Designing a minibinder for a bacterial PilZ domain-containing protein

Target, a bacterial PilZ domain-containing protein: MFEAKRRFQRIRTDAEAKISAPIMGGVPDKARVGELGLGGCLFHTEERIGVGRMFMLYLNLAGREVSAVVKILYDYVNEDGMVCSGAEFLDVEDEDLAVLTGFIDKHVSGTPATLN

Starting binder: PFSEDTFKSMLKLLRSLDKKFADGGVKIKNMSEEDLIKLFEEIAKENDGVDDEVVEIVFKMIKEGFKNGNGDPAEVIFKFFEDIIKMIRALRER

Backbone model:
């Protein structure tokens, strides 16, 4: 059964996202998601959010919005000067989880198994 | 003691609350108790599957958090997210 392996893979993508914590003292409200899996994502912003911060992340996956409660696990600055944040999905509602799963499955079905 | 379904209902209400702020239609700064009551009336209508008792519990939690909090009201909301998620995870591990 290939389904279980595909559910744990992270895909490369370029999805728009919005950060919902508008009062968190200059935290950027827009993000670009570069890697996405069922348990979390890697996204970048112009400004650092901070490891340990929790917020709602609203992802636009092919025109459908998925919301997830996230927590920043690590961050770093890439070669372009953008802050990249690795985030864990702490909670995703069932309807959104189905959208997320379908989006990842579509990307995996056209892509070989991950090289990492 | 709350069930996992009750905790999930609380998360639904907190998500609706956060969405109101994220869409820019509601400002956290200078929110009166009357504004909070009206906001929770809207949230209750949007989440008609959630018992009125659960709505009132979350309203009281948020109201007391705002009244007693030393910091940003948004941090009060996300502290409740964290606490509720921890409770759900603890229930699932049993």
């Amino acid at each position: 059964m290939f389904e279980a392996k595909r559910r744990f893979q992270r895909i490369r993508t370029d999805a728009e996202a919005k950060i919902s914590a508008p009062i968190m003292g200059g935290v950027p409200d827009k993000a670009r998601v570069g890697e996405l899996g069922l348990g979390g994502c890697l996204f970048h912003t112009e400004e650092r959010i901070g490891v340990g911060r929790m917020f709602m992340l609203y992802l636009n996956l092919a025109g459908r919005e998925v919301s997830a409660v996230v927590k920043i696990l690590y961050d770093y600055v890439n070669e372009d000067g953008m802050v990249c944040s690795g985030a864990e999905f702490l909670d995703v509602e069932d309807e959104d989880l189905a959208v997320l799963t379908g989006f990842i499955d579509k990307h995996v079905s056209g892509t070989p198994a991950t090289l990492n | 003691p709350f069930s996992e379904d009750t905790f999930k209902s609380m998360l639904k209400l907190l998500r609706s609350l956060d969405k109101k702020f994220a869409d820019g239609g509601v400002k956290i700064k200078n929110m009166s108790e009357e504004d909070l009551i009206k906001l929770f009336e809207e949230i209750a209508k949007e989440n008609d599957g959630v018992d009125d008792e659960v709505v009132e519990i979350v309203f009281k939690m948020i109201k007391e958090g705002f009244k007693n909090g030393n910091g940003d009201p948004a941090e009060v909301i996300f502290k409740f997210f964290e606490d509720i998620i921890k409770m759900i995870r603890a229930l699932r591990e049993r």

All structures here were computed, and the effects on binding are estimates that no experiment has tested.

Step 1. The binder mutations R15Q+A22R+D23Y+R89K had a negative predicted effect. Three lay in helix 1, while the conservative R89K lay in helix 4. Neither the starting binder nor this variant could be placed reliably on the target, so contacts could not explain the difference. The starting binder remained the parent sequence, the best design so far and the basis for the next step.

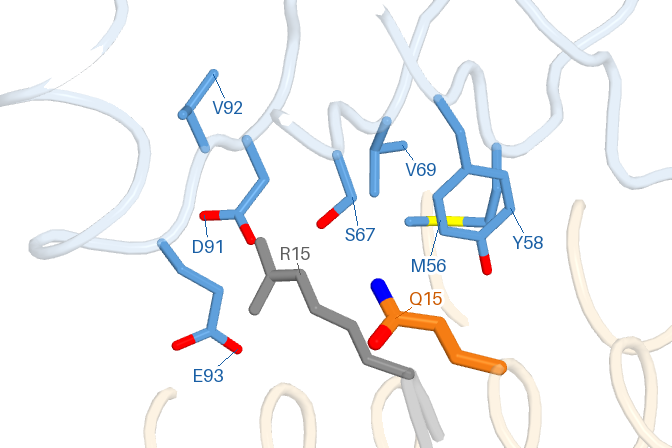
R15Q near target M56, Y58, S67 and E93, with the old side chain in gray, the new one in orange and target residues in blue. The close-ups each come from a single predicted structure, whose polar contacts are dashed; some don't hold up in repeat predictions, and the text doesn't count them.

Step 2. With R15Q+D18T+E75P, the modelled interface deteriorated. The mutations removed two charges from helix 1 and put proline, which tends to disrupt helices, into helix 4. No dependable binding mode emerged, and the variant was dropped.

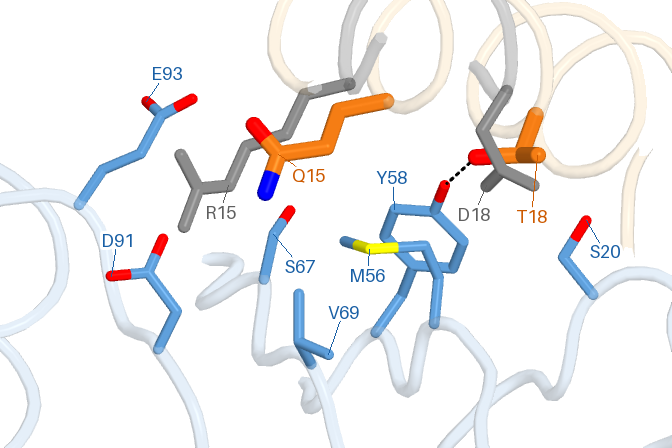
R15Q and D18T with target S20, M56, Y58, S67 and E93.

Step 3. The predicted effect of L11H+D18Q was negative. Both helix 1 positions received polar side chains, replacing a hydrophobic leucine and an acidic aspartate. The binder's placement stayed uncertain, and the parent sequence was kept.

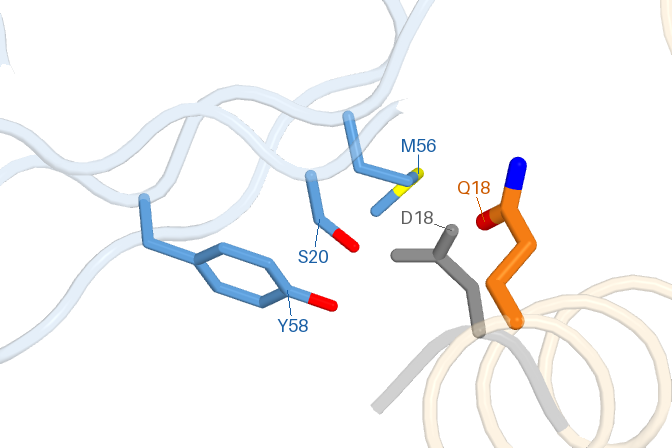
D18Q beside target S20, M56 and Y58.

Step 4. L11I+N68E made the modelled interface deteriorate. The first mutation moved a side-chain branch closer to the backbone of helix 1, and the second added a negative charge to helix 3. There were again no trustworthy contacts to interpret, and neither was retained.

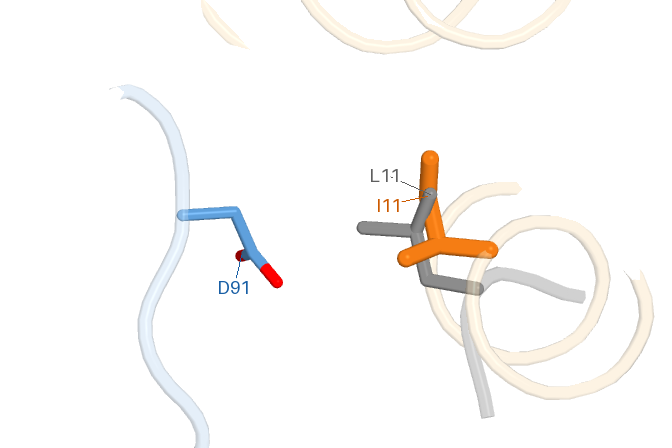
L11I and target D91.

Step 5. For A22L+D72F+F81G, the predicted effect was negative. Helix 1 and a loop gained hydrophobic bulk, while helix 4 lost an aromatic ring to flexible glycine. That loss could have destabilized the helix, but with no settled complex the cause was unclear. The parent sequence stood.

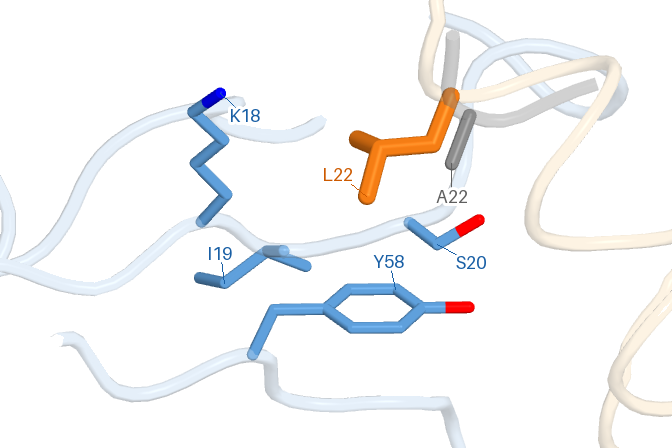
A22L near target K18, I19, S20 and Y58.

Step 6. Under R15N+D18F+R89N, the modelled interface deteriorated. Arginines in helices 1 and 4 became short, neutral amides, and an aspartate in helix 1 became aromatic. The binder still found no definite position on the target, and the set was discarded.

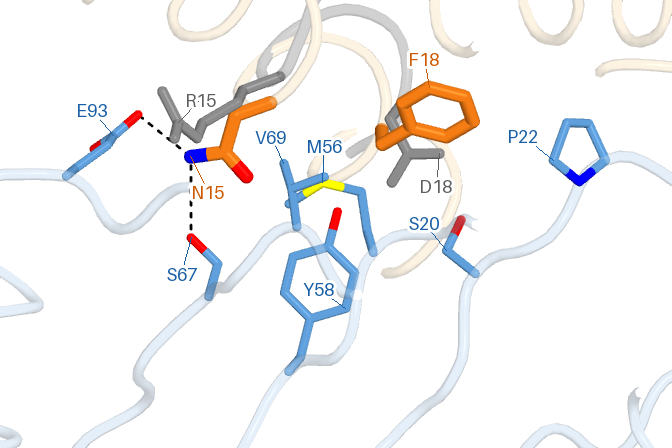
R15N and D18F with target S20, P22, M56, Y58 and S67.

Step 7. R15N alone also had a negative predicted effect. This isolated the exchange of a long, positive side chain for a short, neutral one in helix 1. It did not help a binder whose docking was still unresolved, and the parent sequence was unchanged.

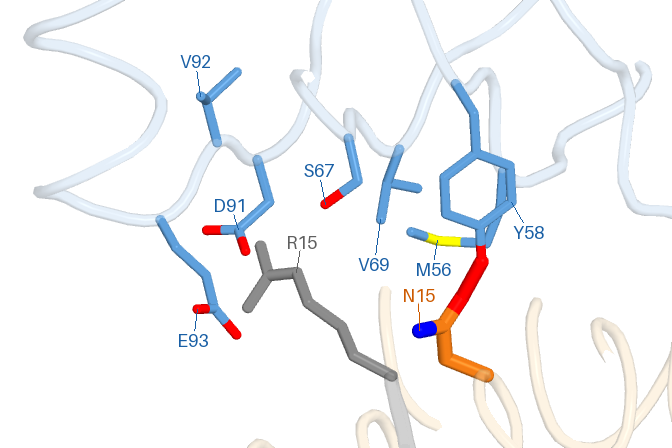
R15N among target M56, Y58, S67, D91 and E93.

Step 8. With D18F+K29S+F78I+I88K, the modelled interface improved, and a well-defined complex appeared for the first time. In helix 1, F18 lay against target S20, P22, M56 and Y58 and hydrogen-bonded to S20 through the backbone. That largely nonpolar patch plausibly suited a ring better than a carboxylate. In helix 4, I78 rested on target P22 and K88 formed a salt bridge with target D91, while S29, in a loop, made no lasting contact. No mutation could take sole credit, particularly since D18F had not sufficed in step 6. All four entered the parent sequence.

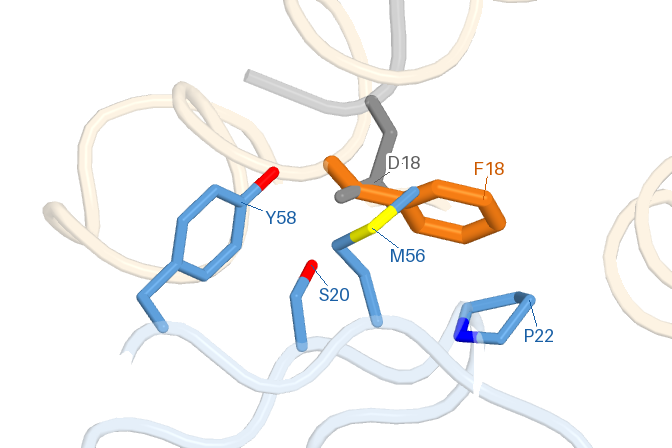
D18F with target S20, P22, M56 and Y58.

Step 9. The predicted effect of F18P+K19Q was strongly negative. In the parent sequence, F18 had covered the nonpolar patch, while its helix 1 neighbor K19 had leaned on target Y58, shared a backbone-mediated hydrogen bond with it and paired with target E65. The variant lost its defined placement. Proline removed the ring and probably distorted the helix, and glutamine could not form a salt bridge, so either might have contributed. Both were rejected.

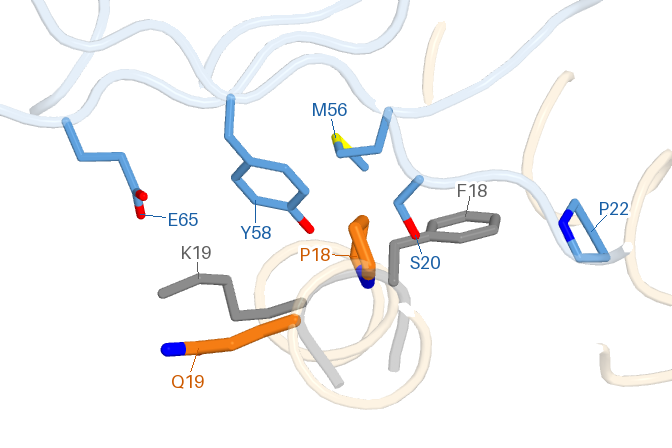
F18P and K19Q, superimposed on the parent complex, with target S20, P22, M56, Y58 and E65.

Step 10. F18L caused the modelled interface to deteriorate, and the binder could no longer be positioned with confidence. Because this was a single mutation, it showed that hydrophobicity alone was not enough here. The broad, flat ring of phenylalanine probably covered the surface around target P22 and M56 more fully than leucine could. F18 stayed.

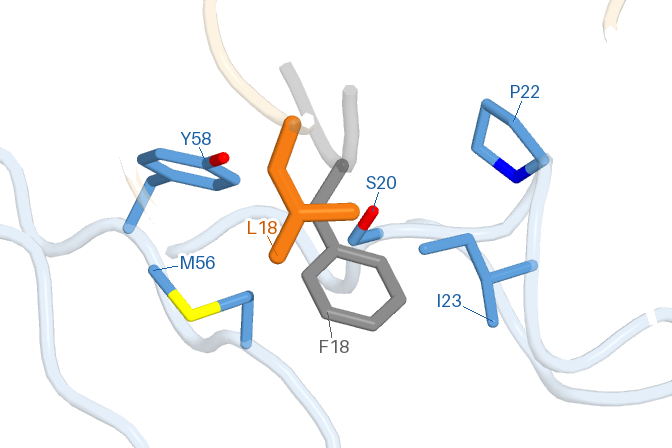
F18L near target S20, P22, I23, M56 and Y58.

Step 11. F7L had a positive predicted effect. Neither side chain at this helix 1 position contacted the target consistently, and the only gain was a distant one, between binder S29 and target M24. The smaller residue may have adjusted the binder's own packing, but the contacts left the improvement largely unexplained. L7 joined the parent sequence.

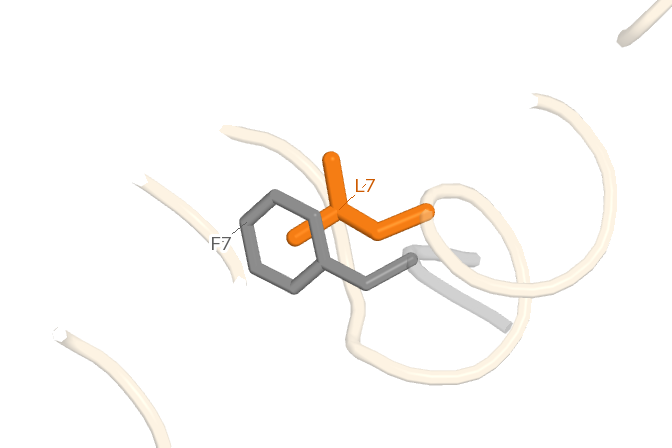
F7L, with no target residue close enough to be drawn.

Step 12. After R15V+A22F+I28L+F81L, the modelled interface deteriorated sharply and lost its defined geometry. All four positions had touched the target. R15 had lain against target M56, hydrogen-bonded to S67 and formed salt bridges with D91 and E93. Binder A22 had met target Y58, loop residue I28 had met target P22, and F81 in helix 4 had covered target M54, F55, M56 and V69. Valine could supply none of arginine's polar side-chain interactions, which was one plausible cause among several. Nothing was carried forward.

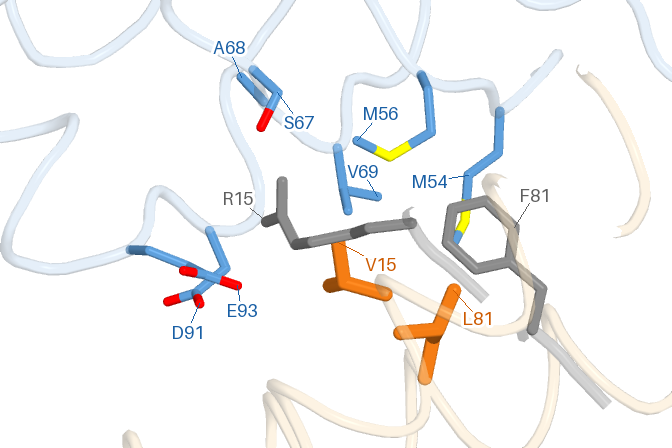
R15V and F81L with target M54, M56, S67, V69, D91 and E93.

Step 13. A22S+F81L+R89H gave a negative predicted effect. S22 gave up alanine's contact with target Y58 and only grazed target S20. L81 kept target M54 and V69 but lost F55 and M56, and binder I28 left target P22. H89 hydrogen-bonded to the backbone of target L90, which arginine had merely brushed, and binder K8 gained a salt bridge with target D94. These polar gains apparently did not offset the lost nonpolar contact, and the parent sequence was retained.

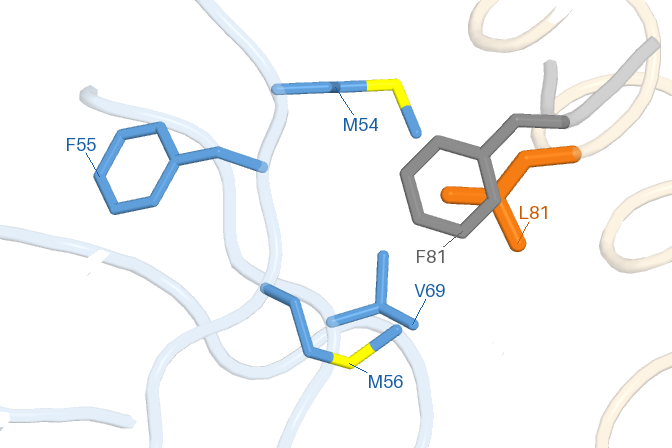
F81L beside target M54, F55, M56 and V69.

Step 14. The modelled interface deteriorated with K19E+S29A. E19 still lay on target Y58, but lysine's backbone hydrogen bond to that residue and its salt bridge with target E65 were gone. A29 touched target M24 just as serine had, so the charge reversal near an acidic residue was the likelier cause. Binder A22, I77 and F81 also lost contact with target Y58, P22 and F55, respectively, although K8 again reached target D94. The variant was set aside.

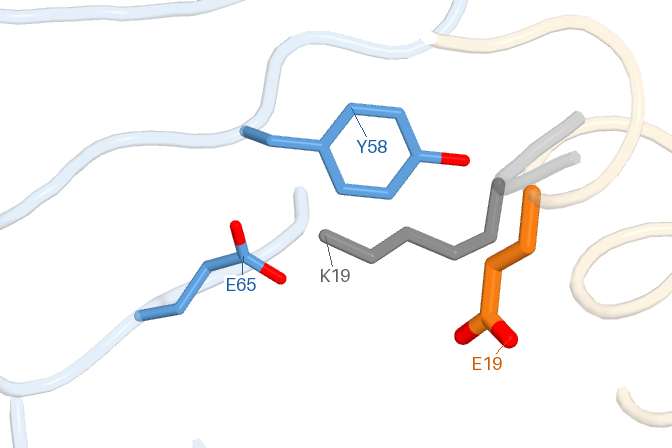
K19E with target Y58 and E65.

Step 15. For L11Q+F18Y+K88E+R89F, the predicted effect was strongly negative, and no reliable complex remained. L11 and R89 had made only glancing contacts, whereas F18 had rested on target P22 and M56 and K88 had paired with target D91. Glutamate at 88 would be expected to repel that aspartate, and tyrosine brought a hydroxyl to a largely nonpolar patch. The effects could not be separated, and all four mutations were discarded.

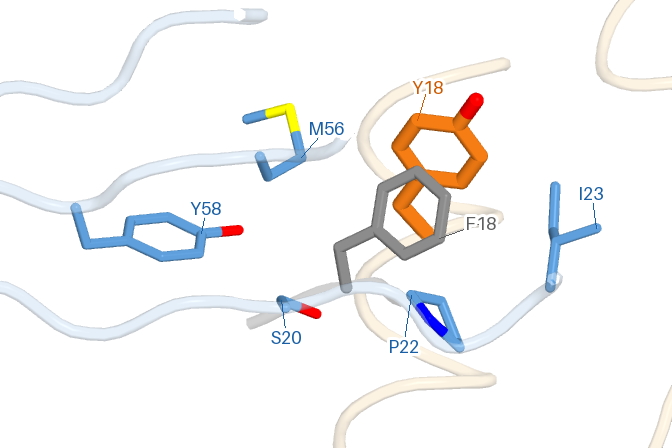
F18Y near target S20, P22, I23, M56 and Y58.

Step 16. K12H+F81L improved the modelled interface. In helix 1, K12 had made no persistent contact, but H12 hydrogen-bonded to target E93. L81 kept target M54, F55 and V69 and lost M56. Binder L11 settled against target D91 and R15 hydrogen-bonded to the backbone of the same residue, while S29 left target M24. Since F81L had also appeared in two unfavorable variants, histidine was the more plausible source of the gain, though it was not tested alone. Both passed into the parent sequence.

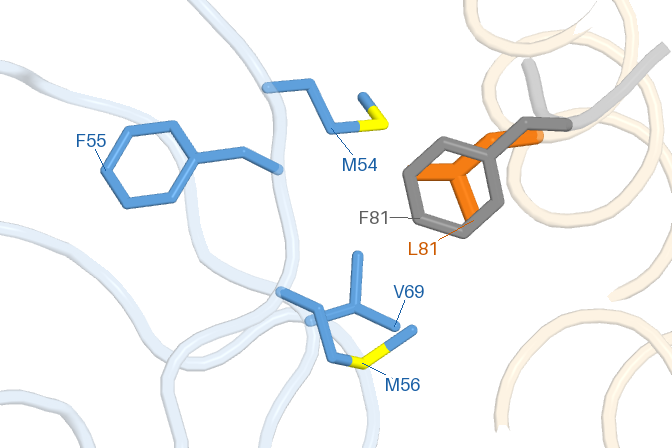
F81L with target M54, F55, M56 and V69.

Step 17. With V54I+E82L, the modelled interface deteriorated markedly. Binder position 54, in helix 3, stayed clear of the target, and L82 in helix 4 touched target M54 as glutamate had. The binder as a whole shifted, however. F18 gained target F55 and A22 gained target A21 and P22, but H12 lost its hydrogen bond to target E93, and R15 lost both target M56 and its backbone hydrogen bond to Y58. The shift probably accounted for the decline, although the local contacts did not reveal which mutation caused it. Neither was kept.

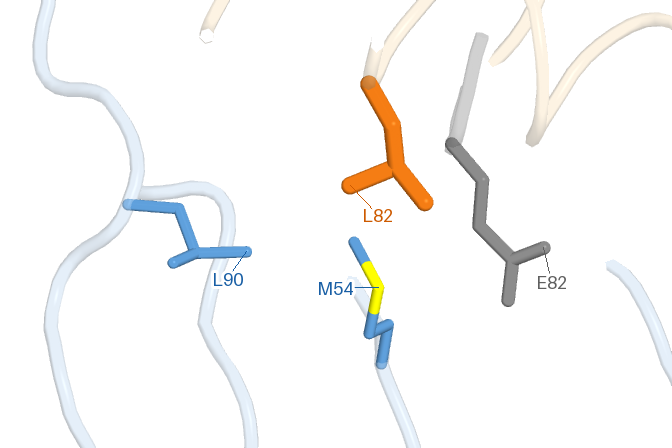
E82L near target M54 and L90.

Step 18. The predicted effect of R15N+A22L+A74G was positive. N15 gave up arginine's salt bridges with target D91 and E93, but stayed against M56 and hydrogen-bonded to Y58, S67 and E93. L22 kept alanine's contact with target Y58 and extended it to target K18. In helix 4, G74 only skimmed target P22, where alanine had met both P22 and I23. Binder H12 now also lay against target E93, and K8 and E75 formed salt bridges with target D94 and R53. Binder L11 left target D91, while target K18 lost both a salt bridge with binder D23 and a potentially repulsive approach by binder K19. R15N and A22L had been in unfavorable variants of the starting binder, so their value probably depended on the surrounding sequence. All three were carried forward.

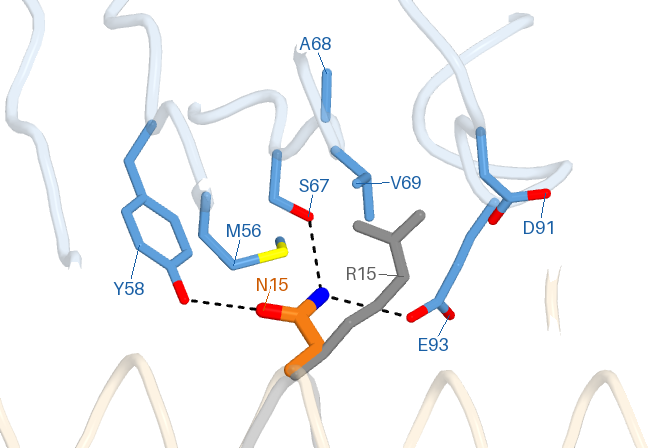
R15N among target M56, Y58, S67, D91 and E93.

The design from step 18 was the best overall, with a confidently modelled interface that was far better than the starting prediction. It carried F7L+K12H+R15N+D18F+A22L+K29S+A74G+F78I+F81L+I88K.

Final binder: PFSEDTLKSMLHLLNSLFKKFLDGGVKISNMSEEDLIKLFEEIAKENDGVDDEVVEIVFKMIKEGFKNGNGDPGEVIIKFLEDIIKMKRALRER

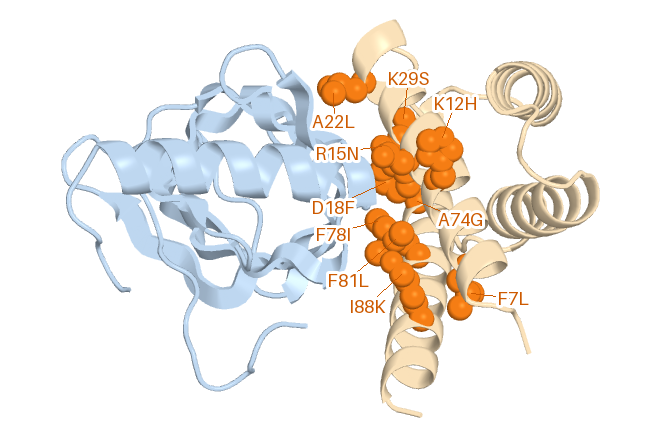
The final complex, with the target in pale blue, the binder in pale orange and side chains that differ from the start as orange spheres.

Taken together, the predictions favored a binder that laid helices 1 and 4 across the target's strands and adjoining loops. The clearest preference was for phenylalanine at binder position 18, against target S20, P22 and M56. Around it, they favored nonpolar side chains: F21 and I28 on target P22, L22 on target Y58, I78 on target M54, and L81 and I85 on target V69. Position 15 suited a hydrogen-bonding side chain directed toward target S67 and E93, either arginine or, in the final context, asparagine, with H12 also engaging target E93.

The favored charges complemented the target. Binder K8, K19 and K88 paired with target D94, E65 and D91, binder R89 with target E88, and binder E75 with target R53. The predictions argued against leucine at 18 and, less directly because other mutations came with them, against proline or tyrosine there, valine at 15, serine at 22, acidic residues at 19 or 88, and the V54I+E82L pair that displaced the binder.